# Handout: an antibody Fv against an MqsR family toxin

The target is a type II toxin-antitoxin system MqsR family toxin from Pseudomonadota.

Target sequence: MGFREVKSKVLTYLTQGSYDHEVRGKIDVKNLFQCGLITDEQVIGLIKQCRGSEYEVSPHHSAPSIDVHVLKPVKNGKRWYIKFYFLEPDVVFISVHESGV

Starting Fv, heavy chain then light chain, each numbered sequentially: VH: DVQLQESGPSLVKPSQTLSLTCSVTGDSVSRNAWSWIRKFPGNRLEYMGYVNLSGEAYYNPSLKSRISITRDTSKNQYYLDLNSVTTEDTATYYCANRRLDYWGQGTLVTVSA VL: DIVLTQSPATLSVTPGNSVSLSCRASQSVGLQLHWYQQKSHESPRLLIKYASQLVSGIPSRFSGSGSGTDFTLSINSVETEDFGMYFCQQRRYFPDTFGGGTKLEIK

Folding the sequences together gives this model.
């Protein structure tokens, strides 16, 4: 599945509310979406601006048949890091944060 | 055709460890995230925690350090250990996937002297 | 933890009539609100996911609505097999939490 299909799919799932988050111990400052500091509408806006050159994919370390997707969109001069995988019928977010400002 | 089934003791004495097994068929334990839920007398449901695709576990803070959720991918099973039980831990225990659209049949565990 | 308050606690209905069950969250959960049915001696059964999405195999007389903090499960023309407990559940903020339930019983 290429960038355009992944982008379309995650946007559809976000719009439908079909998403979850990985909980990472006590504090998850790397997932602003999980903790409610950024809304699903804001995440949708970030992903819509993402270009194919800002996309990476790799196998999940513990479940290699599952792809992990990374989107690095730029909005208002700030780069974002958005990491997720699909676990049908949901998208599961691992990271949503500003990166390397 | 994913099926989950709980197994373990139905009676546990106070201060002991409650240990349950969930056997999964129709899916691989390593390809999903798996939950434990309990239902107290009086119909109150509590989400206890889950183990993710990496085998890392996440717990309801209400259970603090008493709970452990682990898995064995070679047996296609995952486990609940709840330490230092009291009569207030008497409940029906369910295994389920993280999304809670597949549930085991439930097993009643009574904590009594 | 997000508190989900279901009302009423018990709802008595004559088969054929329509009912609405309320679930109210202590803070916004967006669309991350799900509805379950549990009959005696059975495991919970998912009816509605993400506030309003009917699960495959669930009768169309069931519907869900709401977002944020206020959610409703509606059953049009209740049938005798619909009697039992109904729970709402949120999955937006860990730990997941459940409402206290509404018992649907024959009038």
């Amino acid at each position: 599945m290429g960038f355009r299909e992944v982008k379309s799919k995650v946007l559809t799932y976000l719009t439908q509310g079909s998403y979850d988050h990985e909980v990472r111990g006590k504090i998850d400052v790397k997932n602003l979406f999980q903790c409610g500091l950024i809304t699903d509408e804001q995440v949708i806006g970030l992903i819509k601006q993402c270009r194919g050159s800002e996309y990476e994919v790799s196998p999940h370390h513990s479940a290699p048949s599952i792809d992990v997707h990374v989107l690095k969109p730029v909005k208002n001069g700030k780069r974002w890091y958005i990491k997720f995988y699909f676990l049908e019928p949901d998208v599961v977010f691992i990271s949503v944060h500003e990166s390397g400002v | 055709d994913v099926q989950l089934q709980e197994s373990g003791p139905s009676l546990v004495k106070p201060s002991q460890t409650l240990s349950l097994t969930c056997s999964v068929t129709g899916d691989s334990v390593s390809r999903n995230a798996w939950s434990w839920i309990r239902k107290f007398p009086g119909n109150r449901l509590e989400y206890m925690g889950y183990v993710n695709l990496s085998g890392e576990a996440y717990y309801n803070p209400s259970l603090k350090s008493r709970i452990s959720i682990t898995r064995d991918t070679s047996k296609n099973q995952y486990y609940l250990d709840l330490n230092s039980v009291t009569t207030e831990d008497t409940a029906t225990y369910y295994c389920a996937n993280r999304r809670l659209d597949y549930w085991g049949q439930g097993t009643l565990v009574t904590v009594s002297a | 933890d997000i508190v989900l308050t279901q009302s009423p606690a018990t709802l008595s209905v004559t088969p054929g009539n329509s009912v609405s069950l309320s679930c109210r969250a202590s803070q916004s959960v967006g669309l991350q609100l799900h509805w379950y049915q549990q009959k005696s001696h059975e495991s919970p059964r998912l009816l509605i996911k993400y506030a309003s999405q009917l699960v495959s195999g669930i009768p169309s007389r069931f519907s869900g609505s709401g977002s944020g903090t206020d959610f409703t499960l509606s059953i049009n023309s209740v049938e005798t097999e619909d009697f039992g407990m109904y729970f709402c559940q949120q999955r937006r903020y860990f730990p997941d939490t459940f409402g206290g339930g509404t018992k649907l019983e024959i009038k």

Every structure and every effect on binding described here is a reasonable guess computed by a structure prediction model, not something measured.

## CDR-H3 and CDR-H1

What happens with R to Y at position 98 of the heavy chain, in CDR-H3? The edit trades a long, positively charged side chain for an aromatic, neutral one. The model finds no dependable placement for the parent, so R98 has no contacts to list.

Prediction: the variant ranks worse, and the parent stays. Y98 has no dependable placement either, so contacts cannot explain the result. Losing the positive charge is one possible reason.

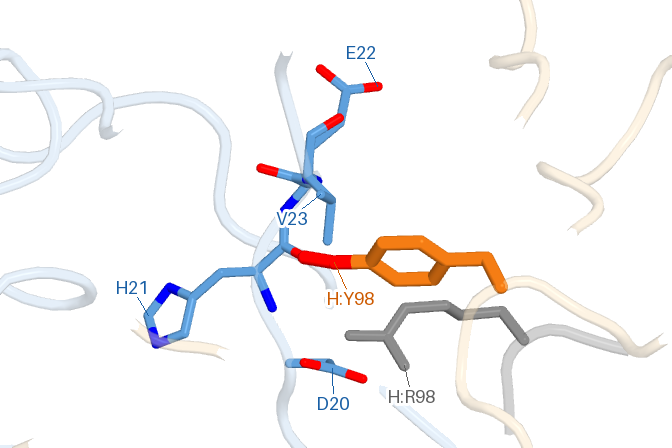
Heavy-chain R to Y at position 98, with the old side chain in gray, the new one in orange and target residues D20, H21, E22 and V23 in blue. Here and below, any dashes link polar atoms that lie close in one sampled model; the discussion ignores those that don't recur across predictions.

Does a gentler change at the same position fare differently? This variant makes two heavy-chain edits: R to K at position 98, which keeps the charge, and N to I at position 32 in CDR-H1, which swaps a polar side chain for a greasy one. Neither old residue has a reliable contact.

Prediction: the variant comes out behind, and the parent is kept. There is still no trustworthy placement, and the two edits cannot be separated. If K98 contributes to the loss, positive charge alone is not enough at this position.

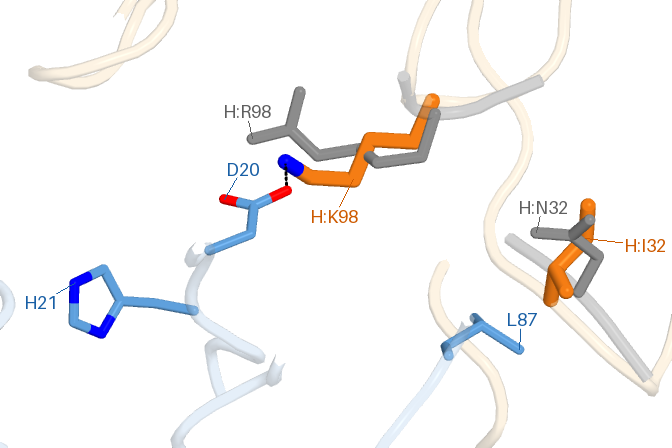
Heavy-chain R to K at position 98 and N to I at position 32, near target residues D20, H21 and L87.

What if R becomes Q at position 31 of the heavy chain, also in CDR-H1? The edit removes a charge but keeps a polar side chain. R31 has no dependable contact beforehand.

Prediction: the effect is positive, and this variant becomes the parent. Q31 now hydrogen-bonds to the target's S65. An uncharged side chain probably suits this patch better than arginine does.

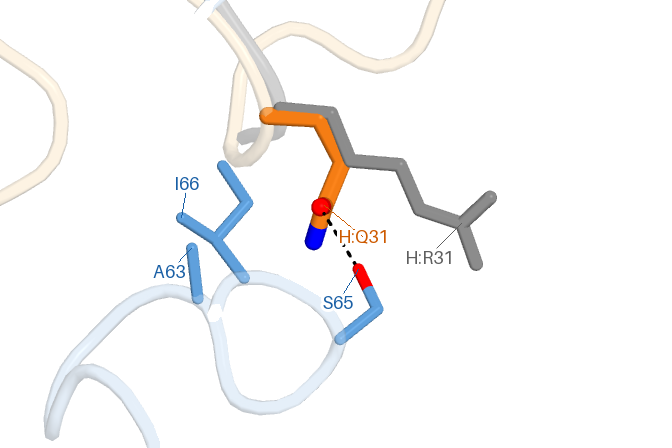
Heavy-chain R to Q at position 31, near target residues A63, S65 and I66.

## CDR-H2, CDR-L1 and CDR-L3

Can charge help in CDR-H2? Two heavy-chain edits come together: Y to R at position 50 and Y to E at position 58. In the parent, Y50 only grazes the target's H21 and V23. Y58 hydrogen-bonds to the backbone of V23 and rests against V23 and R24.

Prediction: binding is much stronger, and the variant becomes the parent. R50 forms a salt bridge with the target's D20 and hydrogen-bonds to the backbone of H21. E58 keeps its bond to V23's backbone and its contact with that side chain, but leaves R24. Nearby, L53 settles against A63 and I66, and the backbone of S54 hydrogen-bonds to S62. The pairing of opposite charges at R50 and D20 is the likeliest reason, though the edits are not tested apart.

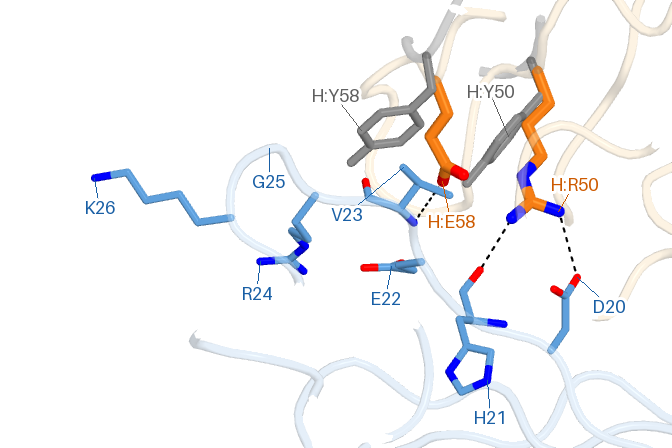
Heavy-chain Y to E at position 58 and Y to R at position 50, near target residues D20, H21, E22, V23, R24, G25 and K26.

What if position 50 of the heavy chain goes back from R to Y, while the light chain takes Y to E at position 93 in CDR-L3? R50 holds the salt bridge with D20 and the bond to H21's backbone. Light-chain Y93 makes only glancing contact with the target's Q34, C35 and G36.

Prediction: the variant ranks far worse, and the parent stays. The model no longer settles on a placement for either new residue. Tyrosine cannot replace arginine's charge opposite D20, which may explain much of the loss, but E93 could share the blame.

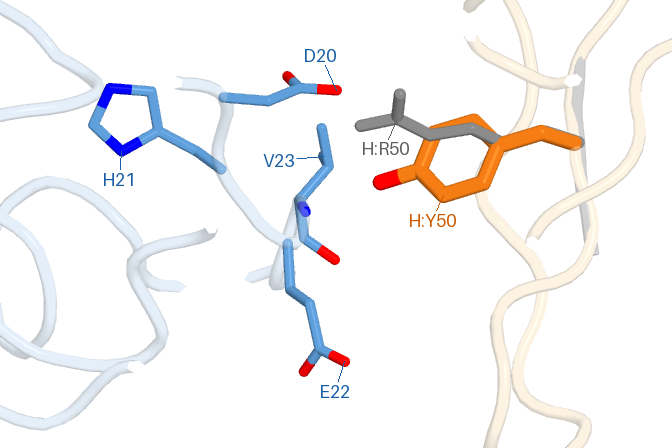
Heavy-chain R to Y at position 50, laid onto the earlier design's pose, near target residues D20, H21, E22 and V23.

How much does the light chain depend on an arginine? The edits are L to P at position 31 in CDR-L1 and R to K at position 92 in CDR-L3. L31 lies only loosely near the target's T15, Q16 and G17. R92 sits against Y19 and F33 and hydrogen-bonds to the backbone of F33 and Q34.

Prediction: binding is weaker, and the parent holds. P31 rests on G17, while K92 keeps only faint contact with Y19 and D40. Lysine retains the charge but loses the backbone hydrogen bonds, a plausible cause if position 92 matters most here.

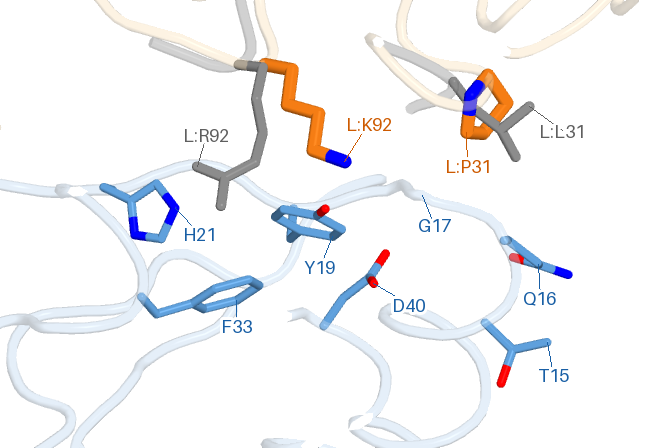
Light-chain R to K at position 92 and L to P at position 31, near target residues T15, Q16, G17, Y19, H21, F33 and D40.

## The heavy-chain loops and CDR-L2

Can more bulk help the heavy chain? One edit is N to L at position 32 in CDR-H1, and the other is S to T at position 54 in CDR-H2. N32 just reaches the target's L87, and the backbone of S54 hydrogen-bonds to S62.

Prediction: the effect is strongly negative, and the parent stays. L32 does settle on L87, and R50 and N52 both gain contact with V23. But T54 has only slight contact with E22, H60 and S62, Q31 loses its bond to S65, and L53 leaves A63 and I66. These losses probably outweigh the gains, though neither edit can be singled out.

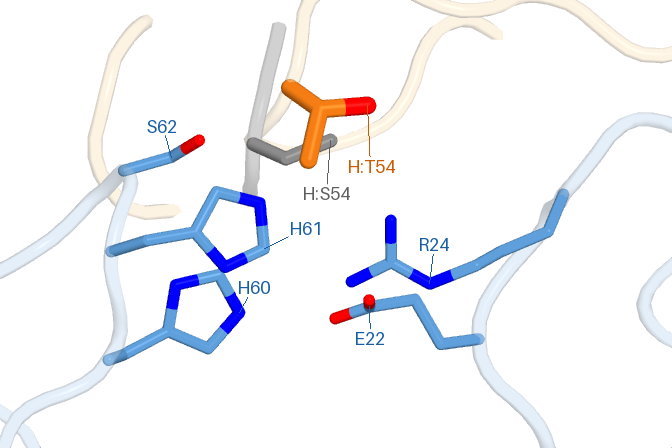
Heavy-chain S to T at position 54, near target residues E22, R24, H60, H61 and S62.

What if two side chains near D90 are cut back? The edits are R to G at position 98 of the heavy chain and Y to L at position 50 of the light chain, in CDR-L2. R98 now has a clear role: salt bridges with the target's D20 and D90, a hydrogen bond to the backbone of L87, and contact with L87 and D90. Light-chain Y50 lies on G17 and S18 and hydrogen-bonds to D90.

Prediction: the variant ranks worse, and the parent remains. G98 has no lasting contact. L50 still covers G17 and S18 but gives up D90, while light-chain R92 gains a hydrogen bond to Y19. Glycine has no side chain to pair with the two acids, which likely hurts, but the effect of L50 is not isolated.

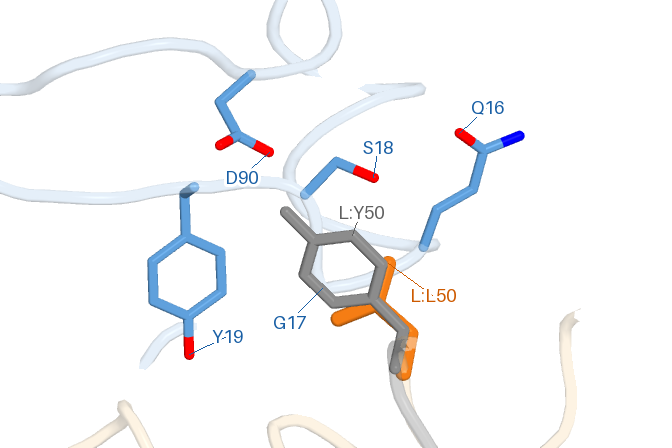
Light-chain Y to L at position 50, near target residues Q16, G17, S18, Y19 and D90.

How much does one greasy side chain in CDR-H2 matter? The single edit is L to A at position 53 of the heavy chain. L53 sits against the target's H60, A63, I66 and Y85.

Prediction: binding is far weaker, and the parent is kept. The model loses its confident placement. As this edit stands alone, the loss belongs to it, probably because alanine is too small to fill the space leucine covers.

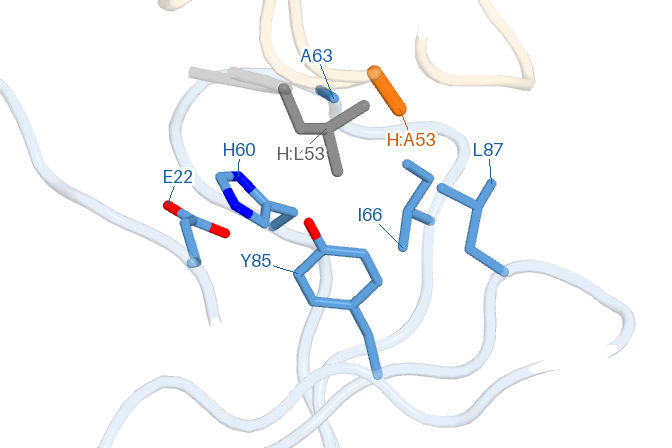
Heavy-chain L to A at position 53, near target residues E22, H60, A63, I66, Y85 and L87.

## Light-chain contacts and their heavy-chain neighbors

Can smaller or greasier side chains serve the light chain? The edits are Y to A at position 50 and R to L at position 92. Y50 covers G17 and S18 and bonds to D90. R92 touches Y19 and F33 and hydrogen-bonds to the backbone of F33 and Q34.

Prediction: the variant comes out behind, and the parent stays. A50 retains only G17, and L92 only Y19. Light-chain Q53 gains a hydrogen bond to the backbone of Q16, which does not make up the difference. Leucine cannot make arginine's hydrogen bonds, a likely factor, though the two edits remain tangled.

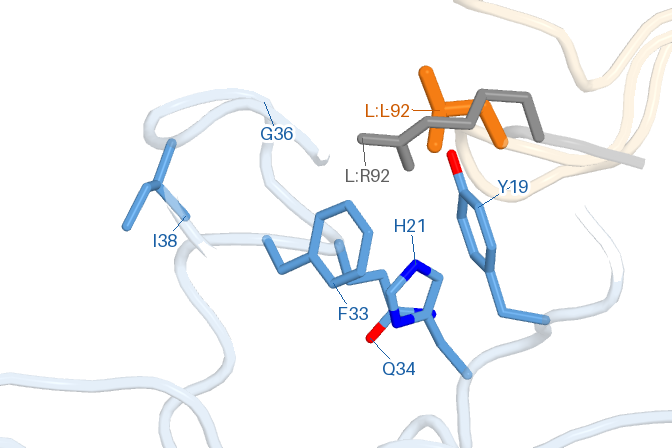
Light-chain R to L at position 92, near target residues Y19, H21, F33, Q34, G36 and I38.

Does CDR-H1 have room for a larger side chain? The edit is A to L at position 33 of the heavy chain. A33 only skims the target's L87.

Prediction: the variant ranks about level, so the parent does not change. L33 adds light touches to H21 and Y85 beside L87, while the backbone of S54 loses its bond to S62. Small gains and a small loss may simply cancel.

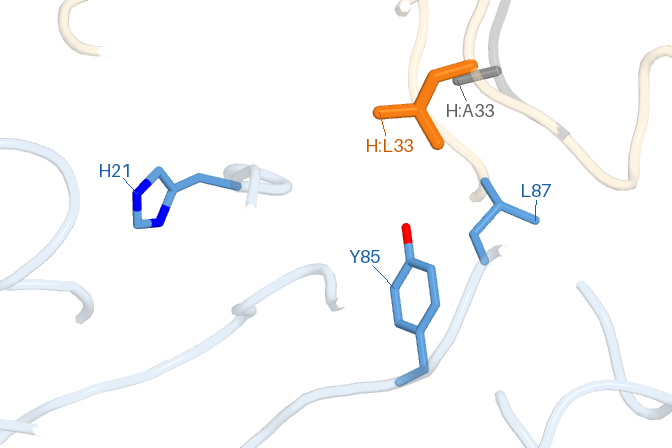
Heavy-chain A to L at position 33, near target residues H21, Y85 and L87.

Is any greasy side chain good enough at position 53 of the heavy chain? Here L becomes I, and the light chain takes Y to N at position 93. L53 touches H60, A63, I66 and Y85; light-chain Y93 lightly meets Q34, C35 and G36.

Prediction: the variant ranks far worse, and the parent stays. I53 keeps I66 and Y85 but loses H60 and A63. N93 has the same slight contacts as before, and light-chain R92 gains a hydrogen bond to the backbone of I38. Isoleucine's different shape may fit less well, but N93 could also contribute.

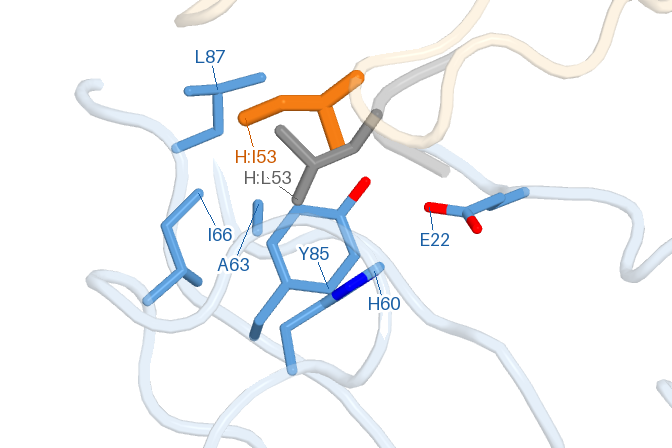
Heavy-chain L to I at position 53, near target residues E22, H60, A63, I66, Y85 and L87.

What if the light chain takes Y to Q at position 50 and Y to F at position 93? Y50 rests on G17 and S18 and bonds to D90, while Y93 has its light contacts with Q34, C35 and G36.

Prediction: the effect is positive, and this variant becomes the parent. Q50 gives up S18 and D90 but stays on G17 and hydrogen-bonds to its backbone. That new polar contact may help. F93 touches the same residues as Y93, so the contacts show no separate benefit from it.

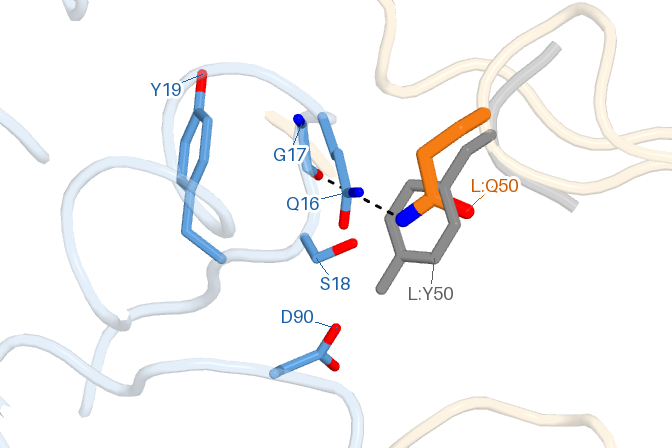
Light-chain Y to Q at position 50, near target residues Q16, G17, S18, Y19 and D90.

## CDR-H1 beside CDR-H2

Can CDR-H1 turn greasy while CDR-H2 gives up its charge? The heavy-chain edits are Q to L at position 31 and R to Y at position 50. Q31 hydrogen-bonds to S65, and R50 holds D20 and the backbone of H21.

Prediction: binding is weaker, and the parent stays. L31 lightly meets A63, S65, I66 and L87, and Y50 grazes H21 and V23. L53 leaves A63, and R98 loses L87. The missing charge pair with D20 is a reasonable suspect, but this variant alone cannot clear L31.

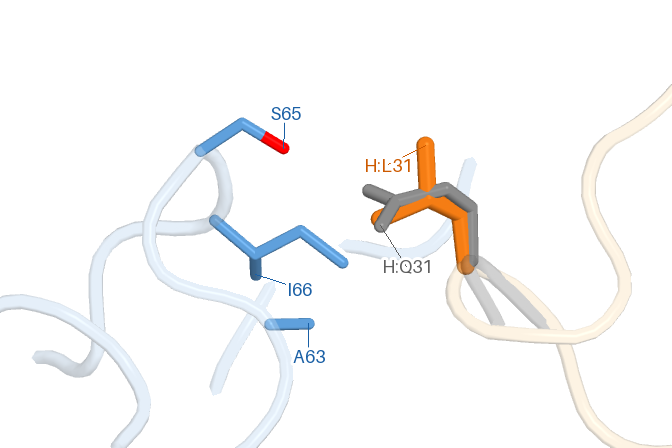
Heavy-chain Q to L at position 31, near target residues A63, S65 and I66.

What if Q to L at position 31 is paired instead with A to L at position 33, leaving R50 in place? Q31 bonds to S65, and A33 has no steady contact.

Prediction: the variant comes out ahead and becomes the parent. L31 has the same light contacts as in the previous variant, and L33 brushes E22, V23, Y85 and L87. N52 exchanges its bond to V23's backbone for one to E22 and now rests on V23, while the side chain of S54 bonds to S62. L53 gives up A63 and I66. Added greasy surface near Y85 and L87 may favor the pair.

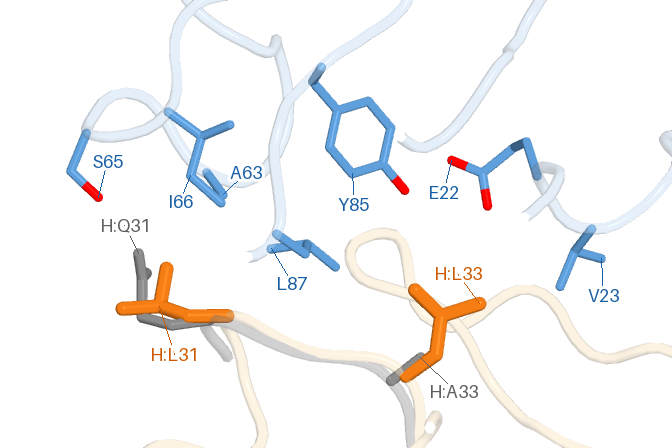
Heavy-chain Q to L at position 31 and A to L at position 33, near target residues E22, V23, A63, S65, I66, Y85 and L87.

This last parent is the best design overall. It ranks far better than the starting Fv, and the model places its interface with confidence.

Final Fv, heavy chain then light chain: VH: DVQLQESGPSLVKPSQTLSLTCSVTGDSVSLNLWSWIRKFPGNRLEYMGRVNLSGEAEYNPSLKSRISITRDTSKNQYYLDLNSVTTEDTATYYCANRRLDYWGQGTLVTVSA VL: DIVLTQSPATLSVTPGNSVSLSCRASQSVGLQLHWYQQKSHESPRLLIKQASQLVSGIPSRFSGSGSGTDFTLSINSVETEDFGMYFCQQRRFFPDTFGGGTKLEIK

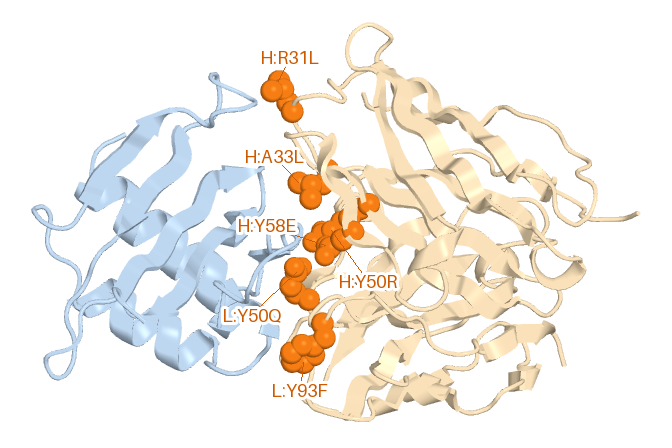
The whole final complex, with the target in pale blue, the binder in pale orange and the side chains that differ from the start as orange spheres.

## What this target wants from a binder

The predictions favor positive charge facing the target's acids. In the final model, heavy-chain R50 pairs with D20, R98 with D20 and D90, and R99 with D90, while light-chain R91 also reaches D20. Both variants that return heavy-chain position 50 to Y rank worse, though each carries a second edit. At position 98, Y, K and G all fall behind R, and only Y is tested alone.

Heavy-chain position 53 wants leucine. Alanine alone is predicted to be very costly, and isoleucine does badly alongside another edit. Nearby, CDR-H1 appears to accept uncharged side chains at position 31, and leucines at 31 and 33 do well together. Serine at position 54 is worth keeping, with the caution that threonine is tested only beside another change.

On the light chain, position 92 favors arginine, which reaches Y19 and the backbone of F33; lysine and leucine both come in variants that rank worse. Position 50 seems to suit glutamine, which bonds to the backbone of G17, better than leucine or alanine. Position 93 does well as phenylalanine, while glutamate and asparagine appear only in variants that fall far behind. All three readings rest on paired edits, so they are leads to test one at a time.